# Shaping a minibinder for a TetR family regulator

The target is a TetR family transcriptional regulator from the Pseudomonas syringae group. Its binding site lies mainly on helices near the N-terminus, where hydrophobic side chains are bordered by charged and polar ones.

Target sequence: MQRLPKEVKVTIAAVAREAGVSTALIHNHYPTIAEAIREKQGRSSRAMRDVKHQDLTAERQKSLGYRQEIEELRAKLASIASINEVLLEENQMLKAKLKDRNVVELVSSQPRS

Starting binder, a helical design of 65 residues: MSREEKKKEAEELLIDYIRRSDDNPDDDDAIIRGVALVILLQEAEDLSDEVFDIIYSQIREITSQ

Backbone model:
């Protein structure tokens, strides 16, 4: 991951890598986003200031930091999605049990709300 | 207010942010993160409303710069 070309730029390849998808998915399903990225690249290329020989180590450390933030957000989202999946399953099971218990009778109360 | 409306709005907000952004590292990184979140929002299945809204809110926060 440390062998980035030169600098972190908004490219379709960079976005695909960060999102964990193919560049084809972006082109096919998000053509307007792809177009906006290309338009920004055109602006950046023509208006690009000549970056003097910058410290490549500093640039790589910054890029690594951003990648770590994305990974943390993905992990948090995966954790939240997992919790939601469990809650949704519980909700569905409780709903099914209430339906069946209405047929049998309200002889016992459910402990959960 | 619907999920489909929020997905569409999130994509539009991101596109608008990309178009008005300047050439600076902070905007570039925000765009990369923003697009990744929009794709997650669109591609993920079986998200609860809570998780969906968390992702949606992050996209809005990024694009409100």
């Amino acid at each position: 991951m440390q062998r980035l070309p030169k600098e972190v730029k908004v490219t379709i390849a960079a976005v695909a890598r960060e999102a964990g998808v193919s560049t084809a998915l972006i082109h096919n399903h998000y053509p307007t986003i792809a177009e906006a990225i290309r338009e920004k690249q055109g602006r950046s290329s023509r208006a690009m200031r000549d970056v003097k020989h910058q410290d490549l180590t500093a640039e790589r450390q910054k890029s690594l930091g951003y990648r770590q933030e994305i990974e943390e957000l993905r992990a948090k989202l995966a954790s939240i999605a997992s919790i939601n999946e469990v809650l949704l399953e519980e909700n569905q099971m409780l709903k099914a049990k209430l339906k069946d218990r209405n047929v049998v009778e309200l002889v016992s109360s459910q402990p959960r709300s | 207010m619907s999920r489909e409306e929020k997905k569409k709005e999130a994509e539009e907000l991101l596109i608008d942010y990309i178009r008005r952004s300047d050439d600076n590292p902070d905007d570039d990184d925000a765009i990369i993160r923003g697009v990744a979140l929009v794709i997650l929002l669109q591609e993920a299945e079986d998200l609860s409303d809570e998780v969906f809204d968390i992702i949606y809110s992050q996209i809005r926060e990024i694009t409100s710069q």

Nothing here comes from an assay: structures and binding outcomes are all computed. Each step makes one or more substitutions in the template, meaning the best binder so far. Residues belong to the binder unless marked as the target's.

## 1. Position 21

Is alanine in place of Ser21 a good or a bad idea for binding? A bad one: predicted binding drops sharply.

Ser21, in the loop after the first helix, hydrogen-bonds to target Lys40 and, through its backbone, to target Arg43. Losing the hydroxyl may unsettle this loop in the present setting, but the variant cannot be placed reliably on the target. The template stays.

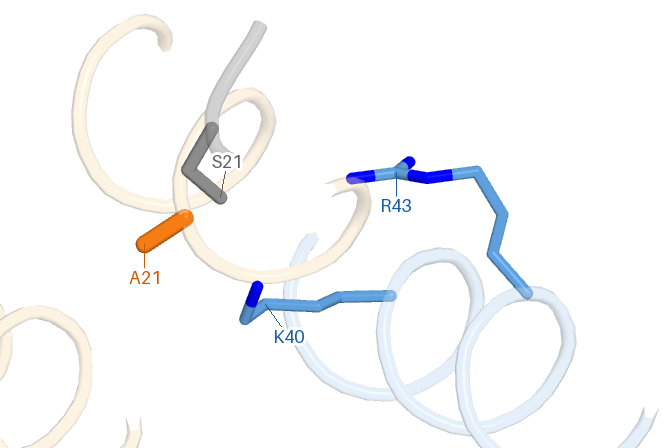
Alanine (orange) in place of Ser21 (gray), with target Lys40 and Arg43 (blue). Only one of the repeated predictions is pictured each time, with dashes for its possible hydrogen bonds; only those that persist from model to model count as bonds in the text.

## 2. Position 39

Is tyrosine in place of Ile39 likely to harm binding? Yes, the predicted harm is large, and isoleucine stays.

Ile39, on the second helix, nestles among target Ala19, Val21, Ile26 and Tyr30. No dependable complex emerges with tyrosine, whose long, polar-tipped ring may fit this hydrophobic patch poorly.

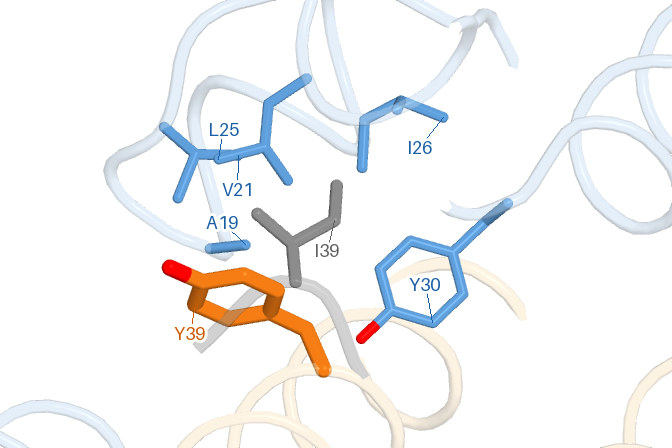
Tyrosine in place of Ile39, with target Ala19, Val21, Ile26 and Tyr30.

## 3. Position 48

With glutamine in place of Ser48, does the binder retain, exceed or fall short of the template's binding? It is predicted to retain it.

This loop position trades a hydrogen bond to target Asn84 for contact with target Leu87, while Ile32 gains contact with target Ala14 and Val15. The changes may balance or simply matter little. Glutamine is not adopted.

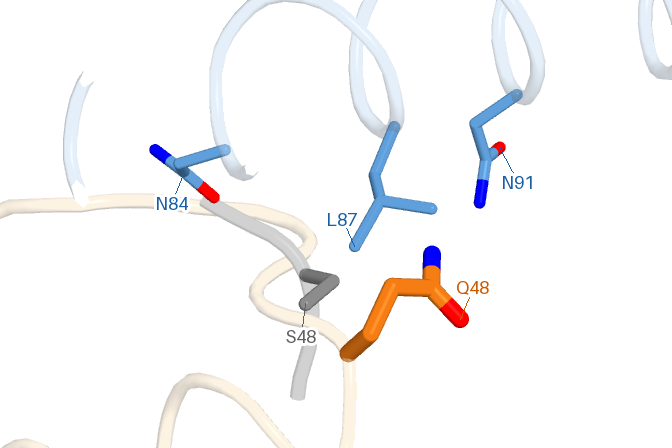
Glutamine in place of Ser48, with target Asn84, Leu87 and Asn91.

## 4. Position 14

How does binding shift, if at all, with tyrosine in place of Leu14? The prediction shifts downward, so leucine remains.

Leu14, on the first helix, lies against target Ile33, a natural pairing of aliphatic side chains. Tyrosine may be too bulky here, though the variant's placement is too uncertain to confirm that.

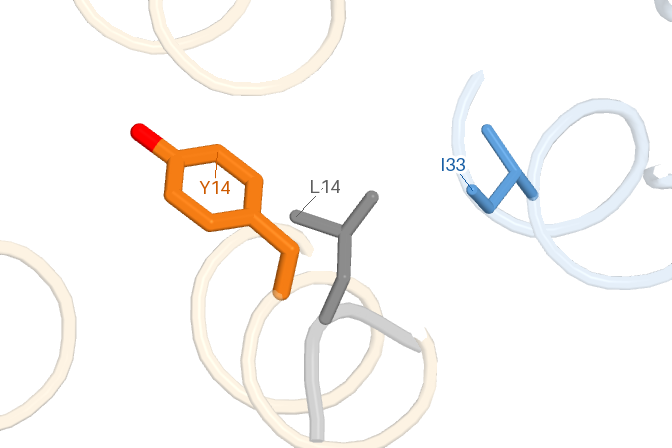
Tyrosine in place of Leu14, with target Ile33.

## 5. Position 21

Does tyrosine in place of Ser21 make a tighter or a looser binder than the template? Looser, by prediction, and it is set aside.

Serine's hydrogen bonds to target Lys40 and Arg43 vanish, and tyrosine finds no lasting partner. Arg19 and Asp22 lose their backbone hydrogen bonds to the same pair, and Ile18 slips off target Lys40. The ring probably distorts the loop, outweighing Ile32's new contact with target Ala14 and Val15.

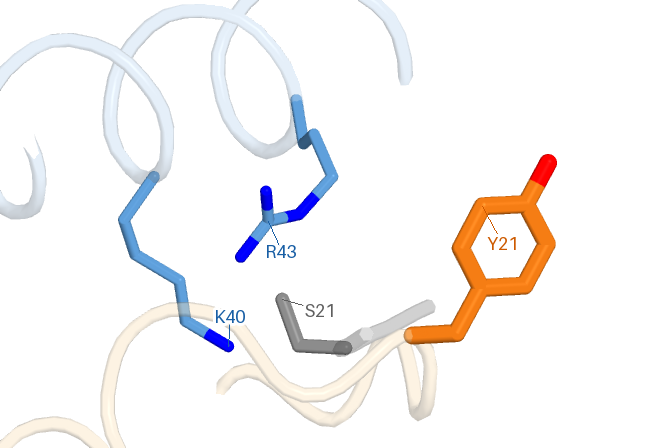
Tyrosine in place of Ser21, with target Lys40 and Arg43.

## 6. Position 23

What about serine in place of Asp23: good idea or bad? Neither, really, as modelled binding holds steady.

The loop aspartate both hydrogen-bonds to target Ser44 and rests against it. The binder shifts, but serine keeps the hydrogen bond, suggesting that a small polar group serves without the charge. The template is unchanged.

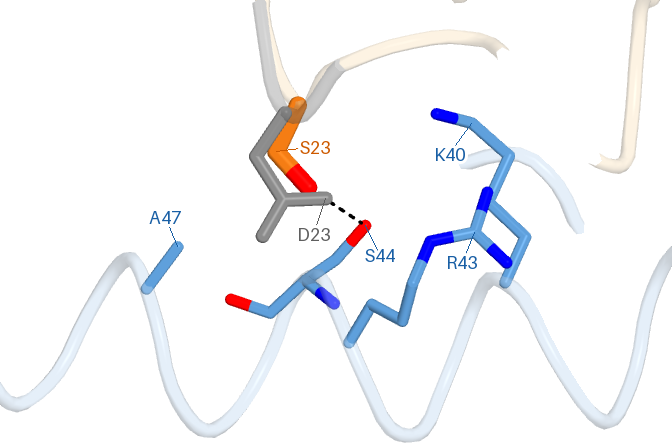
Serine in place of Asp23, with target Lys40, Arg43 and Ser44.

## 7. Positions 36, 39, 54 and 55

Is binding likely to suffer with arginine in place of Ala36, asparagine in place of Ile39, phenylalanine in place of Ile54 and lysine in place of Ile55? No, the set is predicted to be neutral, and it is not kept.

On the second helix, Arg36 preserves alanine's contact with target Ala19 and now hydrogen-bonds to the backbone of target Glu18. Asn39 gives up target Ala19 and Ile26 but still touches target Val21 and Tyr30, hydrogen-bonding to the latter. On the third helix, positions 54 and 55 leave target Leu77, which Ile54 only grazes in the template.

As the binder shifts, Val38 meets target Tyr30, while Asp23, Ile31 and Val35 lose some packing. New polar bonds plausibly offset lost hydrophobic contact.

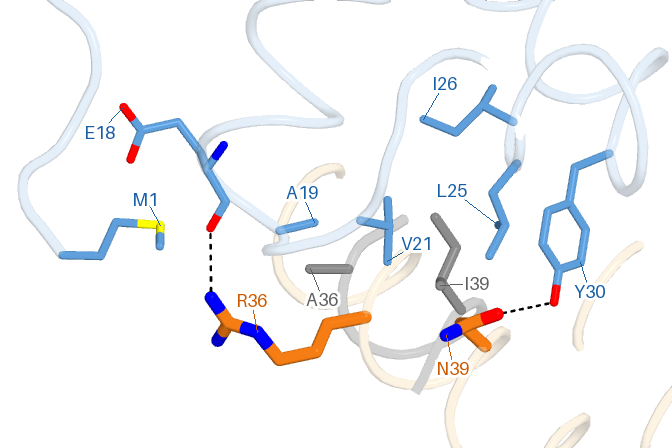
Asparagine in place of Ile39 and arginine in place of Ala36, with target Glu18, Ala19, Val21 and Tyr30.

## 8. Positions 15, 23, 38 and 39

Does a variant with leucine in place of Ile15, glutamine in place of Asp23, isoleucine in place of Val38 and leucine in place of Ile39 match, exceed or fall short of the template? Its predicted binding falls far short, and all four are dropped.

In the template, Ile15 on the first helix covers target Thr32 and Ile33, Asp23 bonds to target Ser44, Val38 grazes target Ile33, and Ile39 occupies its hydrophobic patch. The variant has no trustworthy bound structure. Shape may matter as well as hydrophobicity, but no single substitution can be blamed.

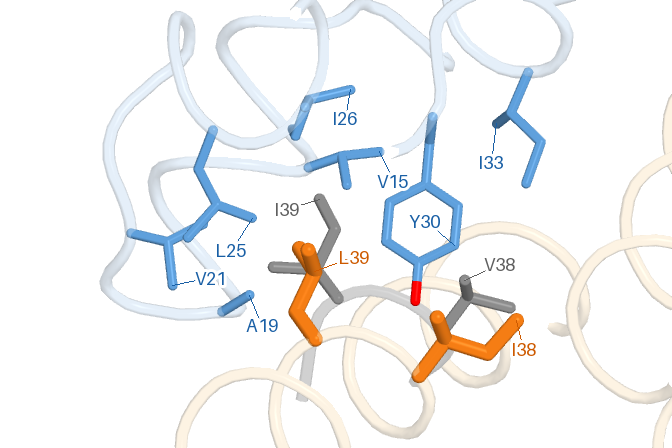
Leucine in place of Ile39 and isoleucine in place of Val38, with target Val21, Ile26, Tyr30 and Ile33.

## 9. Position 38

Which way, if any, does threonine in place of Val38 move binding? Steeply downward in the prediction, so valine stays.

Val38, on the second helix, only brushes target Ile33, which hardly explains so large a loss, and the variant's position is unresolved. Threonine is similar in shape, so its hydroxyl may be unwelcome in nonpolar surroundings.

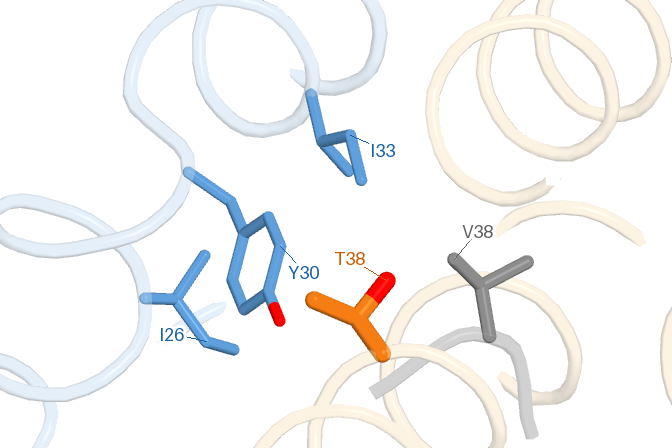
Threonine in place of Val38, with target Ile26, Tyr30 and Ile33.

## 10. Position 28

Relative to the template, is the binder tighter or looser with asparagine in place of Asp28? It is predicted to be tighter, and it becomes the template.

Asp28, early in the second helix, touches target Val10 and forms a salt bridge with target Lys40. In a shifted complex, asparagine still meets target Val10 and hydrogen-bonds to the lysine. It also rests against target Val8 and hydrogen-bonds to its backbone. An amide can donate hydrogen bonds where a carboxylate cannot, which may explain the gain. Ile32 reaches target Ala14 and Val15 too, but does so without overall benefit in steps 3 and 5.

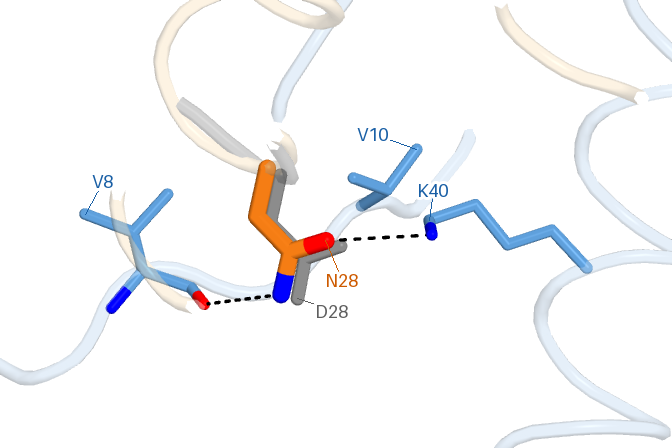
Asparagine in place of Asp28, with target Val8, Val10 and Lys40.

## 11. Position 21

With Asn28 present, is alanine in place of Ser21 a good or a bad idea? Bad: computed binding again drops sharply, and serine stays.

Ser21 still hydrogen-bonds to target Lys40 and Arg43 in this template, and the alanine variant again cannot be positioned with confidence. Asn28 alone apparently does not make up for the missing hydroxyl.

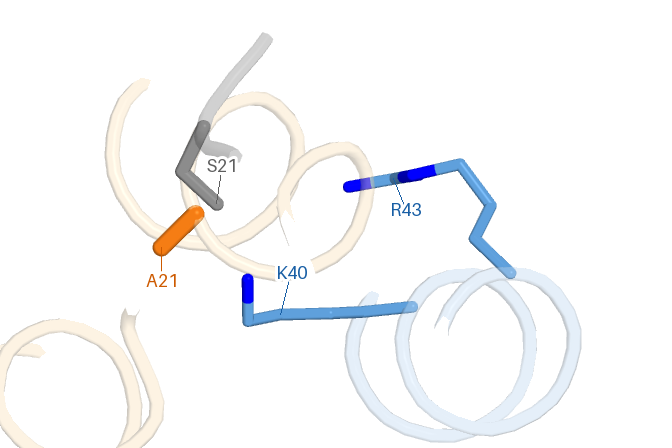
Alanine in place of Ser21, with target Lys40 and Arg43.

## 12. Positions 14, 43, 50 and 54

Is harm likely from alanine in place of Leu14, methionine in place of both Glu43 and Glu50, and valine in place of Ile54? Yes, binding is expected to weaken, and none is kept.

On the second helix, Met43 exchanges glutamate's hydrogen bond to target Tyr30 for contact with target Val21. Position 14 loses its light touch on target Ile33, position 54 moves from target Ile83 to target Leu87, and position 50 remains unengaged. The binder shifts: Ser21 gains a backbone bond to target Lys40, Asn28 loses its bond to that lysine, and Ile39 leaves target Val21. Any of these losses could contribute.

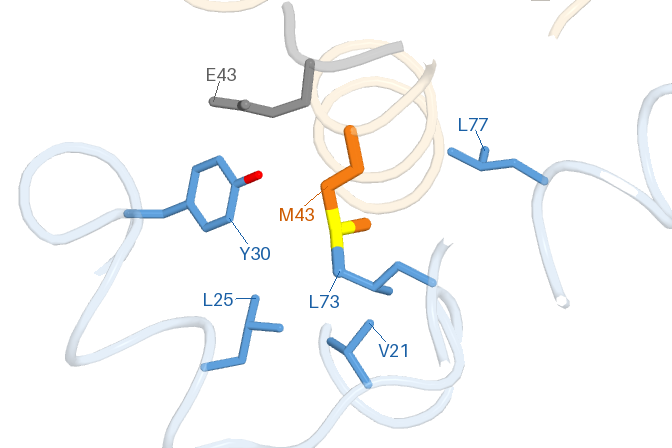
Methionine in place of Glu43, with target Val21, Leu25 and Tyr30.

## 13. Positions 11, 33, 36 and 37

With phenylalanine in place of both Glu11 and Arg33, asparagine in place of Ala36 and tyrosine in place of Leu37, does binding equal, exceed or fall short of the template's? It is predicted to fall far short, so the template stands.

On the first helix, Phe11 adds target Thr32 to the existing contact with target Ile33. On the second, position 33 moves from target Ile80 to target Glu18 and Ile70, and Asn36 keeps alanine's partners. Position 37, previously unengaged, meets target Ile70 and Arg74, hydrogen-bonding to the former's backbone.

However, the binder shifts, parting Ile18 from target Ile37 and Ile32 from target Val10 and Ala14. Gains at the rim may be poor compensation for packing lost at the centre.

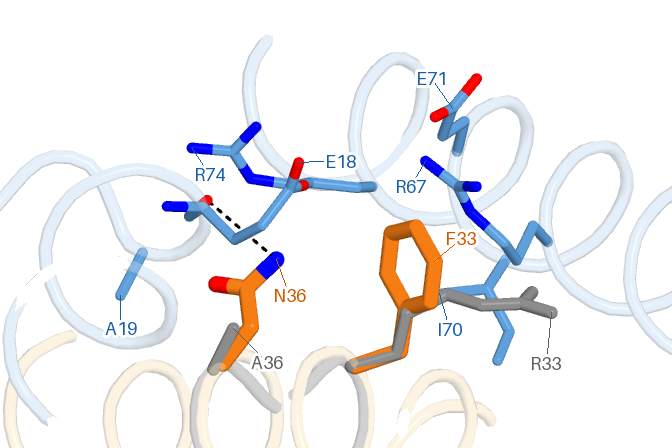
Phenylalanine in place of Arg33 and asparagine in place of Ala36, with target Glu18, Ala19 and Ile70.

## 14. Position 50

Does binding shift with methionine in place of Glu50 alone? Not appreciably, according to the prediction, and glutamate remains.

Neither side chain on the third helix holds a lasting contact with the target. This suggests that the loss in step 12 involves the other substitutions.

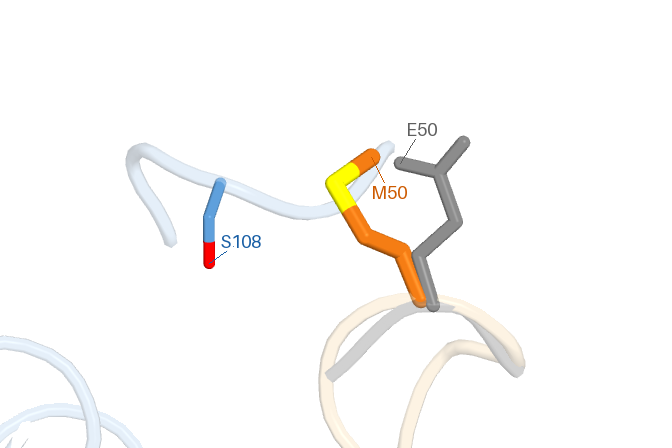
Methionine in place of Glu50, with target Ser108.

## 15. Positions 15, 35, 50 and 51

Is the binder tighter or looser with asparagine in place of Ile15, leucine in place of Val35, histidine in place of Glu50 and methionine in place of Val51? Far looser, as modelled, and the set is discarded.

In the template, Ile15 lies against target Thr32 and Ile33, and Val35, on the second helix, against target Val15 and Ile33. Val51 only skims target Leu87, and Glu50 is free. Polarity at 15 or bulk at 35 could spoil the hydrophobic fit, but without a reliable complex the cause stays open.

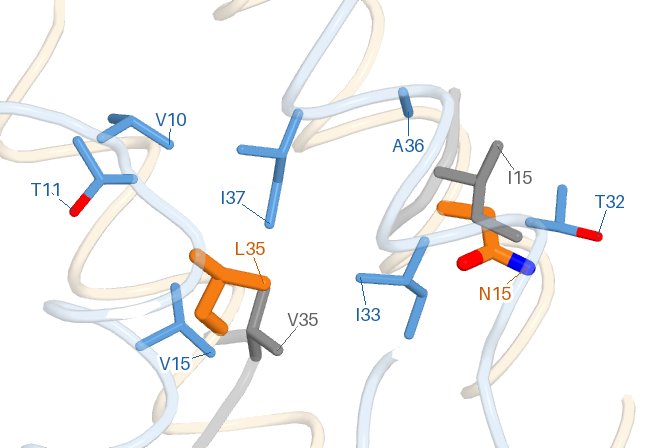
Leucine in place of Val35 and asparagine in place of Ile15, with target Val15, Thr32 and Ile33.

## 16. Positions 21, 25, 35 and 40

Is it a good or a bad idea to put alanine in place of Ser21, aspartate in place of Pro25, alanine in place of Val35 and arginine in place of Leu40? A good one: predicted affinity rises, and all four enter the template.

Previously unengaged positions on the second helix join the interface. Asp25 sits against target Val8 and hydrogen-bonds to its backbone, while Arg40 reaches target Ala19. The smaller Ala35 keeps target Val15 but releases target Ile33, and Ala21 merely grazes serine's partners, target Lys40 and Arg43. The binder shifts, bringing Ile15 to target Ala36 and Glu43 to target Leu25, while Ile18 leaves target Ile37.

Alanine at 21 is very costly alone, so the new contacts may reduce reliance on serine's hydrogen bonds. The credit belongs to the combination.

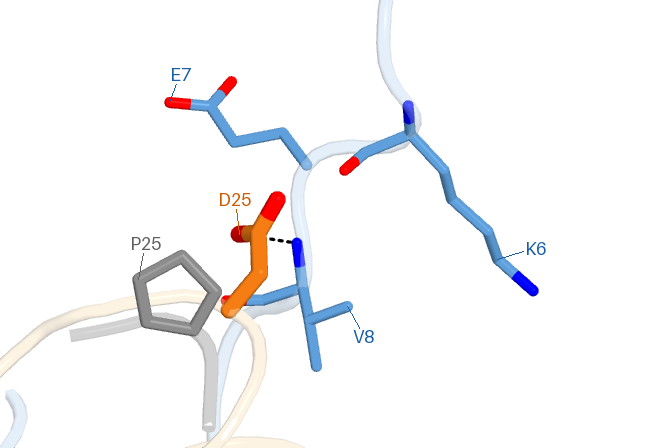
Aspartate in place of Pro25, with target Lys6, Glu7 and Val8.

## What the predictions favor

The best design combines the substitutions of steps 10 and 16. It is predicted to bind far better than the starting binder, with a confidently modelled interface.

Final sequence: MSREEKKKEAEELLIDYIRRADDNDDDNDAIIRGAALVIRLQEAEDLSDEVFDIIYSQIREITSQ

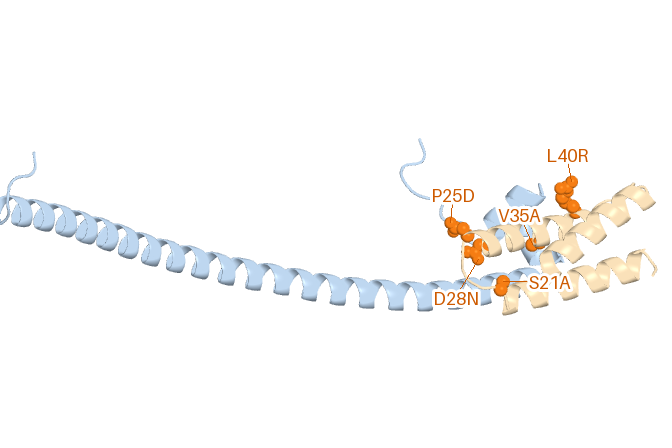
The final complex, with the target pale blue, the binder pale orange and side chains that differ from the start as orange spheres.

The predictions favor a hydrophobic face built from the first two helices. Aliphatic Leu14, Ile15 and Ile18 follow the target helix running from Thr32 to Lys40. Ile31, Ile32 and the small Ala35 and Ala36 cover the target's stretch from Val10 to Ala19, and Ile39 fills the patch beside target Tyr30.

Polar groups are favored around that face. Asp25 and the neutral amide of Asn28 bond to the backbone of target Val8, and Glu43 bonds to target Tyr30. Arg19 forms a salt bridge with target Glu39, while Asp22's backbone and Asp23 hold target Lys40 and Ser44. Serine also serves at 23, and the single substitutions at 48 and 50 make little difference.

The predictions argue against tyrosine at 14, 21 or 39, threonine at 38, and added rim contacts that come at the expense of central packing. They favor keeping serine at 21 unless alanine arrives together with Asp25, Ala35 and Arg40.